# Designing a minibinder for a DUF1349 protein

A loop tyrosine, set between a serine and a glycine, is the landmark of this binding site. It belongs to our target, a DUF1349 domain-containing protein from Actinomycetota.

Target sequence: MITGDWLNPPPSVRDDGSALLVTAAAGSDFWRTTSYGYDRDSGHALLSPFGPEAAVEVSFLADYDHQFDQAGLLVRLDETTWIKAGAEYCDGALQLGAVVTRGVSDWSSFPVPWTGREVTIRASRSGDAVTIRARAGDDPWQMIRLAPFPPAVEAAAGPYCCAPEREGLTVRFTRAAPAPPDEALHP

The starting design is a helical minibinder of 65 residues: MTEEQREKLKQAIRELKQAAAETKSPALKSAFYRFLRGAKAHLAGDGTLPFETFYGNVQRVLAER

A model of the two together, with the target as the first chain:
């Protein structure tokens, strides 16, 4: 159903016919430097080719209950150039956010009332940028990040998850698929 | 790094551990653990910020306890 090449294969992957169930390793994360002074490239991502002028959508459910439990979509060129975007349990609330890394990490997040809901993250490449949009269920899309990304390069993207501060976080990925790129930045 | 800087990091590690254990704020506890990870990385030679910048960041987060 959902396929690709694992970056940092997780300790458990199971396909139950309706979802890919992925359990994140304790301590797994994607981060470079900013404020905290360390790098981590140990998060889990199931990557497929993601070329220019394309989009990808990832849908998932999880029971977030520890700081920095996270799931979403990773767009990756290499160890120092990537974007992770998704849902993250942070400071007592489920948040949407993105980390844009170009050598070092740049993080934005905000809380959403989406506990228990299926979240979809969409990344669309156009020119020198990736636009990240998110929604719960079939709600309207909202843009959560516009980020620079090297133009015209072949990159990879797909579902990701991390559990920096616990073990046993299991994410149910229900969809990971290519999509047509956004027709407009401001529809 | 100098021996003085190493001793400051060892002291910071102890303070961060204690602050994490004592705080009732889940957000602060998690922040202390992240800075603890960074302090251990710097002590091991794997830190990714200049010492004075990182140490300043640690002092700021400890002031929130």
């Amino acid at each position: 159903m959902i396929t690709g090449d694992w970056l940092n294969p997780p300790p458990s992957v199971r396909d139950d016919g309706s979802a890919l169930l992925v359990t994140a390793a304790a301590g797994s994360d994607f981060w470079r430097t900013t404020s905290y002074g360390y790098d981590r490239d140990s998060g889990h991502a199931l990557l497929s080719p993601f070329g220019p002028e394309a989009a990808v959508e990832v849908s998932f459910l999880a029971d977030y209950d520890h700081q920095f439990d996270q799931a979403g979509l990773l767009v990756r060129l290499d160890e120092t150039t990537w974007i992770k975007a998704g849902a993250e349990y942070c400071d007592g609330a489920l948040q949407l956010g993105a980390v844009v890394t170009r050598g070092v990490s740049d993080w934005s997040s905000f809380p959403v009332p989406w506990t228990g809901r299926e979240v979809t993250i969409r990344a669309s490449r156009s020119g020198d940028a990736v636009t990240i949009r998110a929604r719960a269920g079939d709600d309207p899309w909202q843009m959560i990040r516009l980020a620079p990304f090297p133009p015209a390069v072949e990159a990879a993207a797909g579902p990701y998850c991390c559990a920096p501060e616990r073990e046993g976080l299991t994410v149910r990925f229900t969809r990971a698929a290519p999509a047509p790129p956004d027709e407009a930045l401001h529809p | 790094m100098t021996e003085e800087q190493r001793e400051k990091l060892k002291q910071a590690i102890r303070e961060l551990k204690q602050a994490a254990a004592e705080t009732k704020s889940p957000a602060l506890k998690s922040a202390f653990y992240r800075f603890l990870r960074g302090a251990k990385a710097h002590l091991a030679g794997d830190g990714t910020l200049p010492f004075e910048t990182f140490y300043g960041n640690v002092q700021r987060v400890l002031a929130e306890r």

All structures and outcomes here come from computation, and none from experiment.

That tyrosine is target Y36. At the start, R34 and F35 from the binder's helix 2 and F54 from its helix 3 rest against it, while the binder loop between these helices runs alongside target T33 to Y38. Each trial mutates the parent sequence, meaning the best design so far.

## Trial 1: G47S+T48L+N57M

Binder G47 only grazes target G37. Its loop neighbor T48 hydrogen-bonds to target T33 and the backbone of G37 and Y38, and N57 in helix 3 bonds to the backbone of target S35.

As I read the prediction, G47S+T48L+N57M is a large loss for binding, and the parent sequence stays. No reliable bound arrangement emerges. Leucine and methionine cannot reproduce those side-chain hydrogen bonds, a plausible cause, although no mutation is isolated.

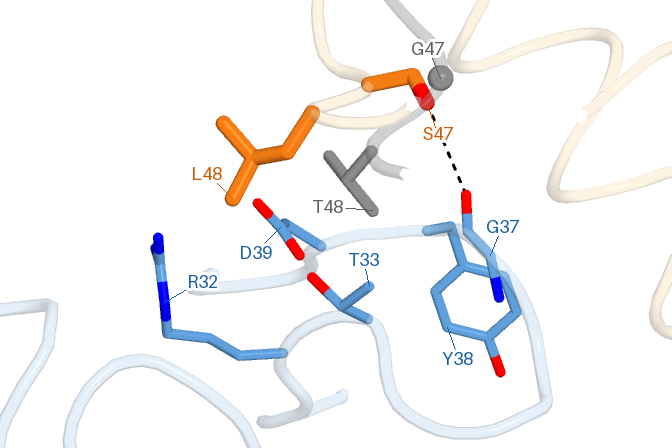
Binder T48L and G47S near target T33, G37 and Y38, with old side chains gray, new ones orange and target residues blue. The close-ups each come from a single predicted structure, whose polar contacts are dashed; the text counts only contacts that most of the models share.

## Trial 2: L49Q

L49, in the binder loop, lies against target T33, S35 and G37.

According to the prediction, L49Q makes the binder worse at holding the target, so it is dropped. The variant's placement is uncertain. Leucine probably covers this stretch at little cost, whereas glutamine must give up water to lie there.

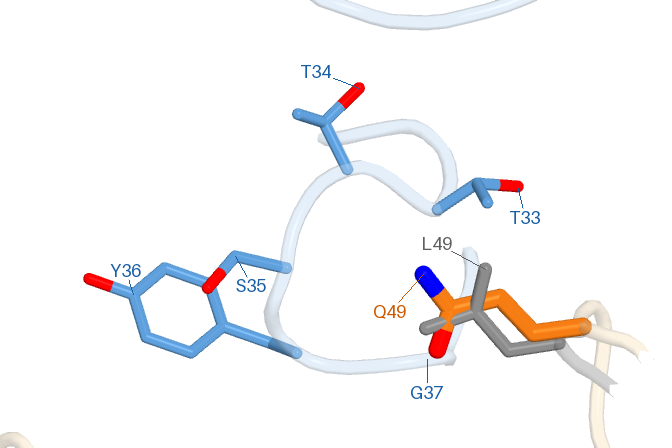
Binder L49Q beside target residues T33 through G37.

## Trial 3: G38W

Binder G38, in helix 2, makes only glancing contact with target Y36 and Y38.

Should the binder carry G38W, its affinity is expected to fall sharply, and glycine stays. No dependable complex is modelled. The helix probably passes too close to the target loop to admit an indole ring: a sparsely contacting glycine need not mark an empty pocket.

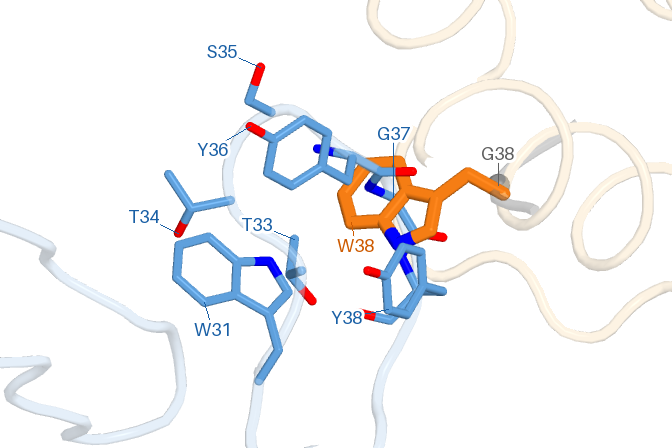
Binder G38W, overlaid on the earlier design's pose, near target Y36, G37 and Y38.

## Trial 4: F35Y

Binder F35, in helix 2, rests on target S35 and Y36.

Incorporating F35Y is predicted to boost affinity, and the variant becomes the parent sequence. Tyrosine keeps the packing and adds a hydrogen bond to target S35, while binder F54 now also reaches target G37. The likely benefit is a polar contact gained without sacrificing the ring.

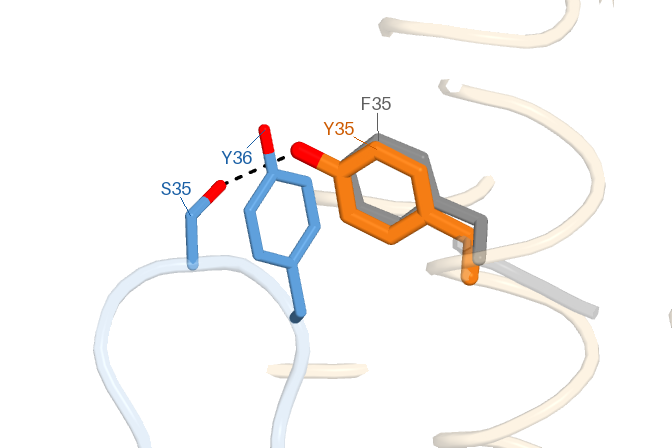
Binder F35Y with target S35 and Y36.

## Trial 5: Y35M

Binder Y35 now packs against target S35 and Y36 and hydrogen-bonds to the serine.

Computationally, the binder carrying Y35M binds less favorably than the parent sequence, so tyrosine remains. Methionine touches the same residues but lacks the hydrogen bond, and binder S30, T48 and L49 each lose some packing. Hydrophobic bulk alone seems a poor substitute for a rigid ring with a hydroxyl.

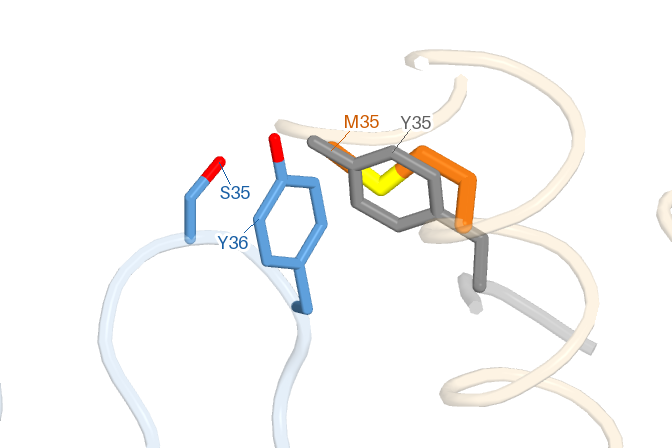
Binder Y35M with target S35 and Y36.

## Trial 6: G38N+T48V

Binder G38 skims target Y36, G37 and Y38, while binder T48 bonds to target T33 and the backbone of G37 and Y38.

After G38N+T48V, the binder is predicted to hold on far more loosely than the parent sequence, which stays. The new contacts cannot be assigned. Valine has threonine's shape without its hydroxyl, and asparagine may crowd the glycine's position; either could be responsible.

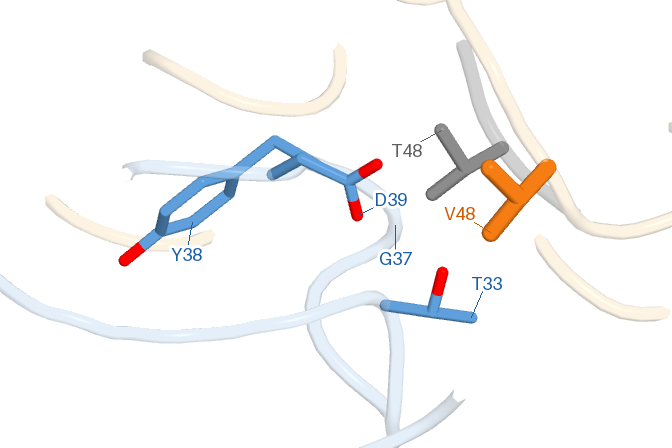
Binder T48V, overlaid on the earlier design's pose, near target T33, G37, Y38 and D39.

## Trial 7: Y35M+L49K+N57Y

These binder positions all meet target S35: Y35 through a hydrogen bond and packing, L49 through packing, and N57 through a bond to its backbone.

In the model, Y35M+L49K+N57Y is a heavy loss for binding and is discarded. It yields no trustworthy pose. Y35M is already unfavorable alone, and the other mutations plausibly add to the damage by burying a charge and removing a backbone hydrogen bond.

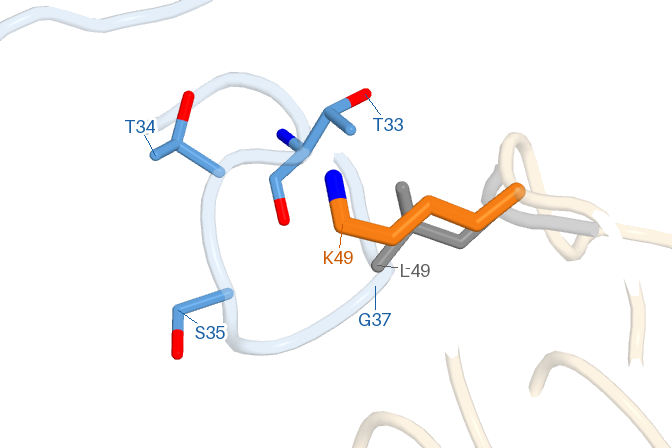
Binder L49K, overlaid on the earlier design's pose, near target T33, S35 and G37.

## Trial 8: P26F+A31D

At the start of helix 2, binder P26 brushes target Q67 and D91. Binder A31 has no consistent partner on the target.

According to the prediction, P26F+A31D makes the binder better at holding the target, and both mutations are kept. Binder F26 leans on target D91, D31 hydrogen-bonds to target Y36, and binder R37 gains a hydrogen bond to target Y38. A ring offers more surface, and a carboxylate suits a tyrosine hydroxyl, so both may contribute.

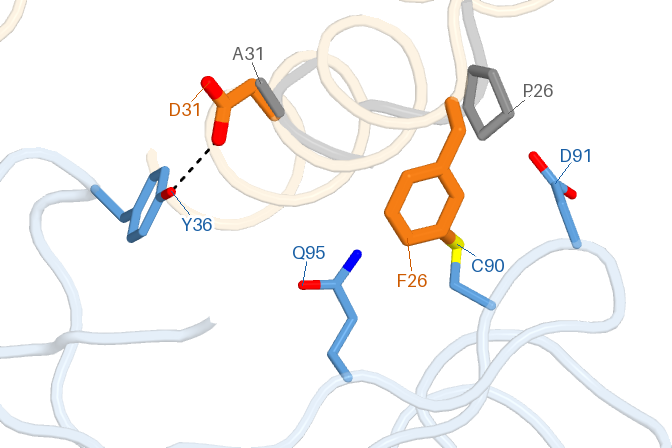
Binder P26F and A31D near target Y36, C90 and D91, with the old binder overlaid on the new pose.

## Trial 9: A21K

Binder A21 sits in helix 1, with no lasting target contact.

Should the binder carry A21K, its predicted affinity will hold about steady, and the parent sequence is unchanged. Lysine finds no partner either, presumably because this position lies away from the interface.

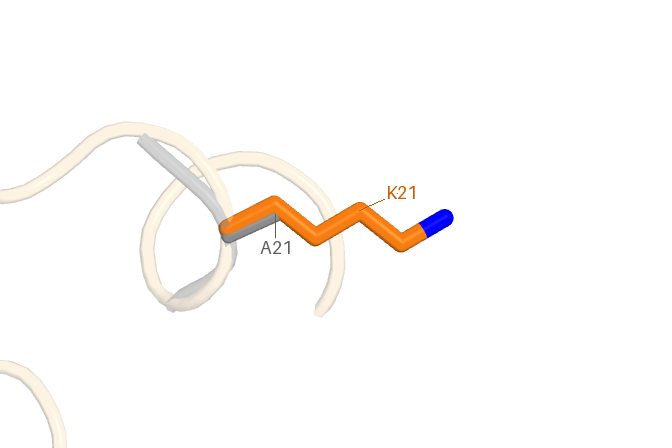
Binder A21K, with the old binder overlaid on the new pose and no target residue near enough to draw.

## Trial 10: R34I+F54K

Binder R34 lies against target Y36 and F68, and binder F54 against target Y36 and G37.

Incorporating R34I+F54K is expected to reduce affinity greatly, so neither is kept. The model cannot place this variant with confidence. Both mutations alter the surroundings of target Y36: isoleucine lacks arginine's reach and its attraction to aromatic rings, and lysine replaces a hydrophobic face with a flexible, charged chain. Either could explain the result.

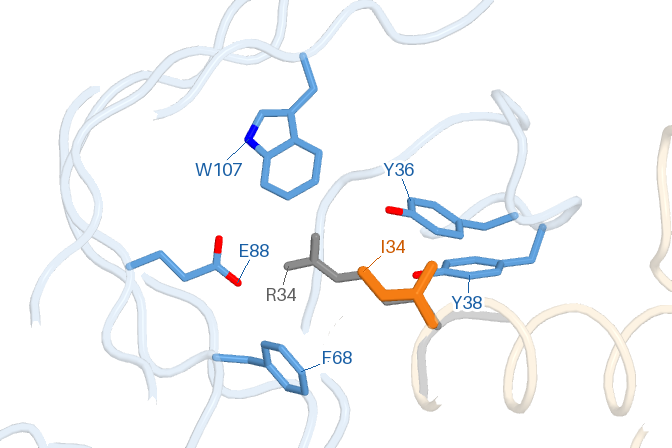
Binder R34I, overlaid on the earlier design's pose, near target Y36, F68, E88 and W107.

## Trial 11: D46K

D46 lies in the binder loop and makes no regular contact with the target.

Computationally, the binder carrying D46K binds unfavorably compared with the parent sequence, so aspartate stays. Lysine also remains out of contact, and binder R37 gains packing against target R40. These contacts do not explain the result; the charge reversal might unsettle the binder loop.

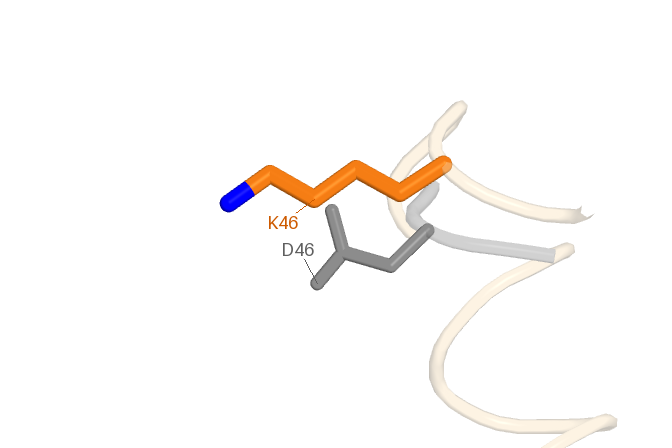
Binder D46K, with no target residue near enough to draw.

## Trial 12: Y33K+A41D+T53E

Binder Y33 in helix 2 and T53 in helix 3 have no stable target contacts. A41, late in helix 2, just reaches target Y38.

After Y33K+A41D+T53E, the binder is predicted to hold on more tightly, and this becomes the parent sequence. Binder K33 rests on target F68, D41 forms a salt bridge with target R40, and E53 stays out of contact. Binder S30 also gains a hydrogen bond to target Q67, and R37 a salt bridge with target D29. Better charge pairing is a reasonable explanation, though no single mutation can take the credit.

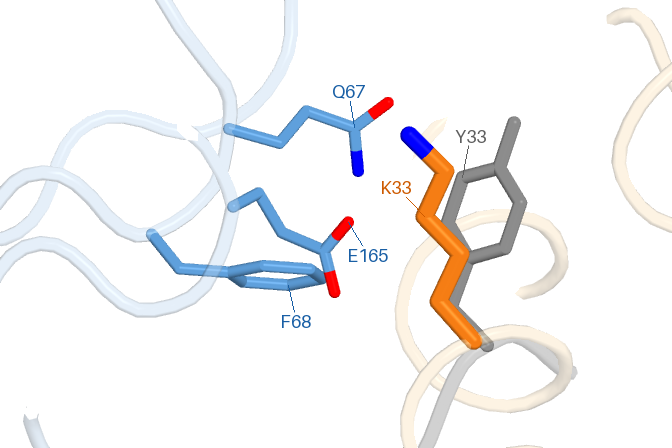
Binder Y33K near target Q67, F68 and E165.

## Trial 13: G56A+V61A

Binder G56 and V61 are in helix 3, and neither steadily touches the target.

The way I read the model, G56A+V61A is a gain for binding, and both are carried forward. Neither alanine engages the target, so contacts offer no explanation. Alanine favors a helix more than glycine or valine does, which may steady the segment carrying binder F54 and N57.

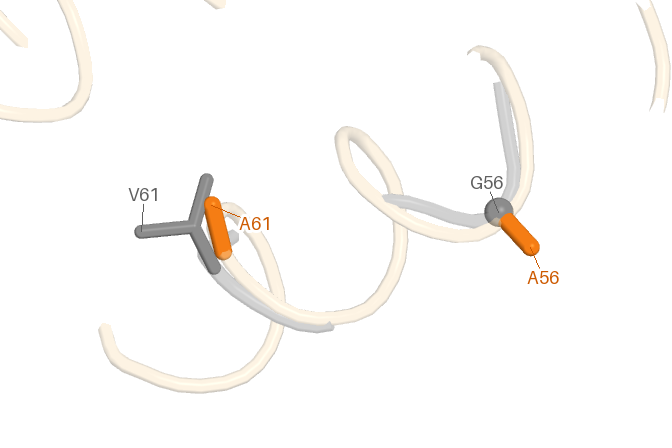
Binder G56A and V61A, with no target residue near enough to draw.

## Trial 14: S30N+Y35V

Binder S30, in helix 2, now sits against target F68. Binder Y35 bonds to target S35 and rests on Y36.

According to the prediction, S30N+Y35V makes the binder much worse at holding the target, and it is set aside. The bound geometry is unresolved. Valine lacks both ring and hydroxyl, as methionine does in trial 5, which may account for part of the loss. Asparagine may also fit poorly beside target F68.

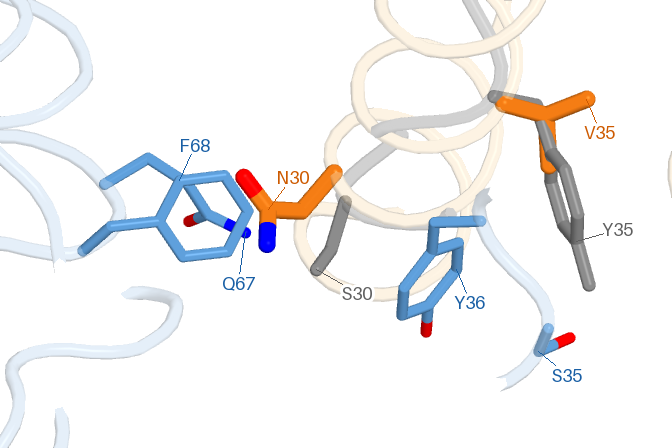
Binder S30N and Y35V, overlaid on the earlier design's pose, near target S35, Y36, Q67 and F68.

## Trial 15: F26Y+S30V

Binder F26 contacts target D91, and binder S30 contacts target F68.

Should the binder carry F26Y+S30V, its computed affinity will fall, so the parent sequence stands. Y26 touches target C90 as well as D91, and V30 still meets target F68, so the contacts give no clear cause. A branched side chain may sit awkwardly at binder position 30, but the added hydroxyl at 26 cannot be excluded.

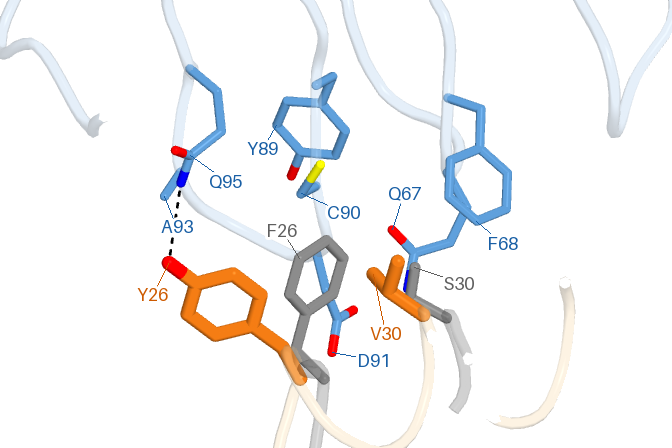
Binder F26Y and S30V near target Q67, F68, C90 and D91.

## Trial 16: K33N+T48N

In the current parent sequence, binder K33 only grazes target E165. Binder T48 bonds to target T33 and the backbone of G37 and Y38, and packs against target Y38 and D39.

Incorporating K33N+T48N is predicted to reduce affinity sharply, and neither is retained. N33 still grazes target E165. N48 keeps the backbone pairing with target G37, touches T33 and bonds to D39, but loses threonine's other hydrogen bonds. Binder F26 and S30 gain packing on target G92 and Q67, respectively, while binder L49 leaves target S35. The disrupted loop network is the likelier cause, though T48N is not tested alone.

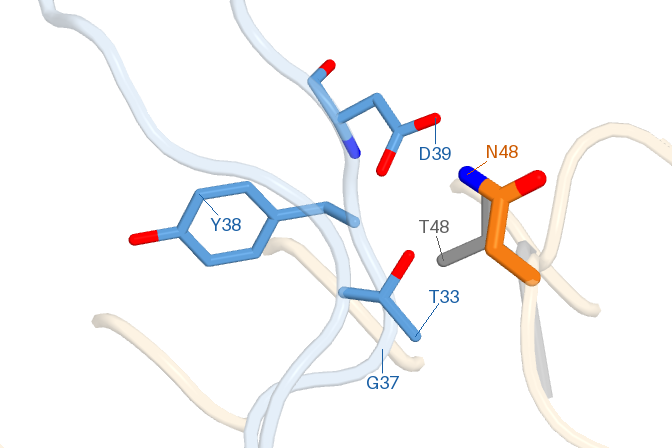
Binder T48N near target T33, G37, Y38 and D39.

## Trial 17: D31A+F54H

Binder D31 hydrogen-bonds to target Y36, and binder F54 covers target Y36 and G37.

Computationally, the binder carrying D31A+F54H binds far less favorably than the parent sequence, which is kept. No convincing complex is predicted. Alanine cannot make aspartate's hydrogen bond, and histidine is smaller and more polar than phenylalanine, so both may loosen the fit around target Y36.

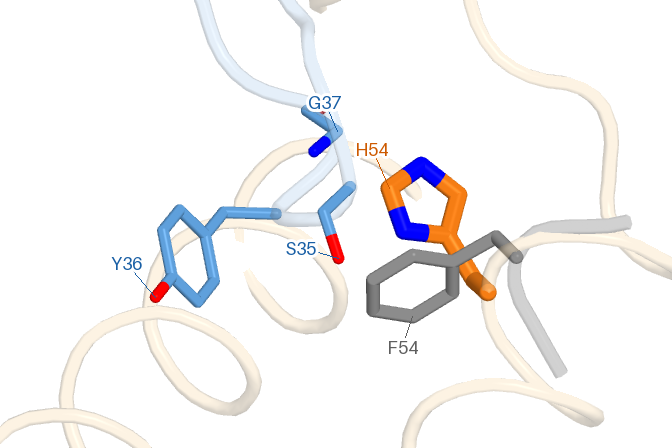
Binder F54H, overlaid on the earlier design's pose, near target S35, Y36 and G37.

## The final design

The best design comes from trial 13 and carries P26F+A31D+Y33K+F35Y+A41D+T53E+G56A+V61A. It is predicted to bind far better than the start, with a confidently modelled interface.

Final sequence: MTEEQREKLKQAIRELKQAAAETKSFALKSDFKRYLRGAKDHLAGDGTLPFEEFYANVQRALAER

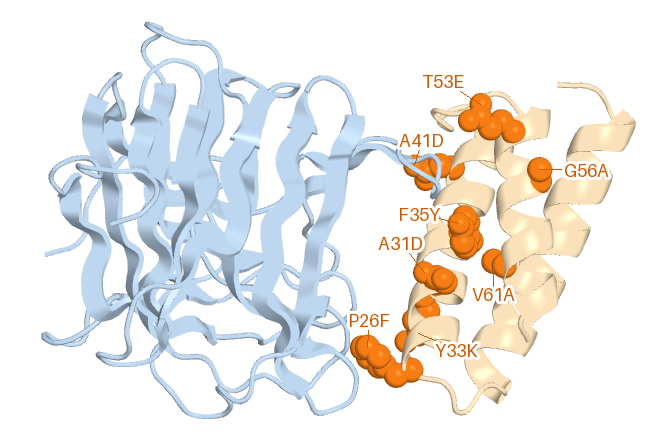
The final complex, with the target pale blue, the binder pale orange and side chains that differ from the start as orange spheres.

## What this target wants

The predictions favor a binder that surrounds target Y36. In the final design, binder D31 offers it a carboxylate, while R34, Y35 and F54 supply long or aromatic packing surfaces. The clearest evidence is at binder position 35, where tyrosine also bonds to target S35 and outperforms phenylalanine and methionine.

Along the target loop, the favored binder has a tiny glycine at 38, a hydrogen-bonding threonine at 48, a hydrophobic leucine at 49 and a backbone-binding asparagine at 57. Every variant replacing binder T48 fares far worse, although each carries other mutations.

Farther out, the models favor matched charges: binder R34 with target E88, R37 with target D29 and E165, and D41 with target R40. They also retain an aromatic binder F26 against target D91, a small S30 against target F68, and helix-friendly alanines at binder 56 and 61.

On single-mutation evidence, the predictions argue against great bulk at binder 38, a polar residue at 49, loss of the tyrosine at 35 and lysine at 46. More tentatively, they discourage enlarging binder S30, replacing T48 or stripping away the side chains that enclose target Y36.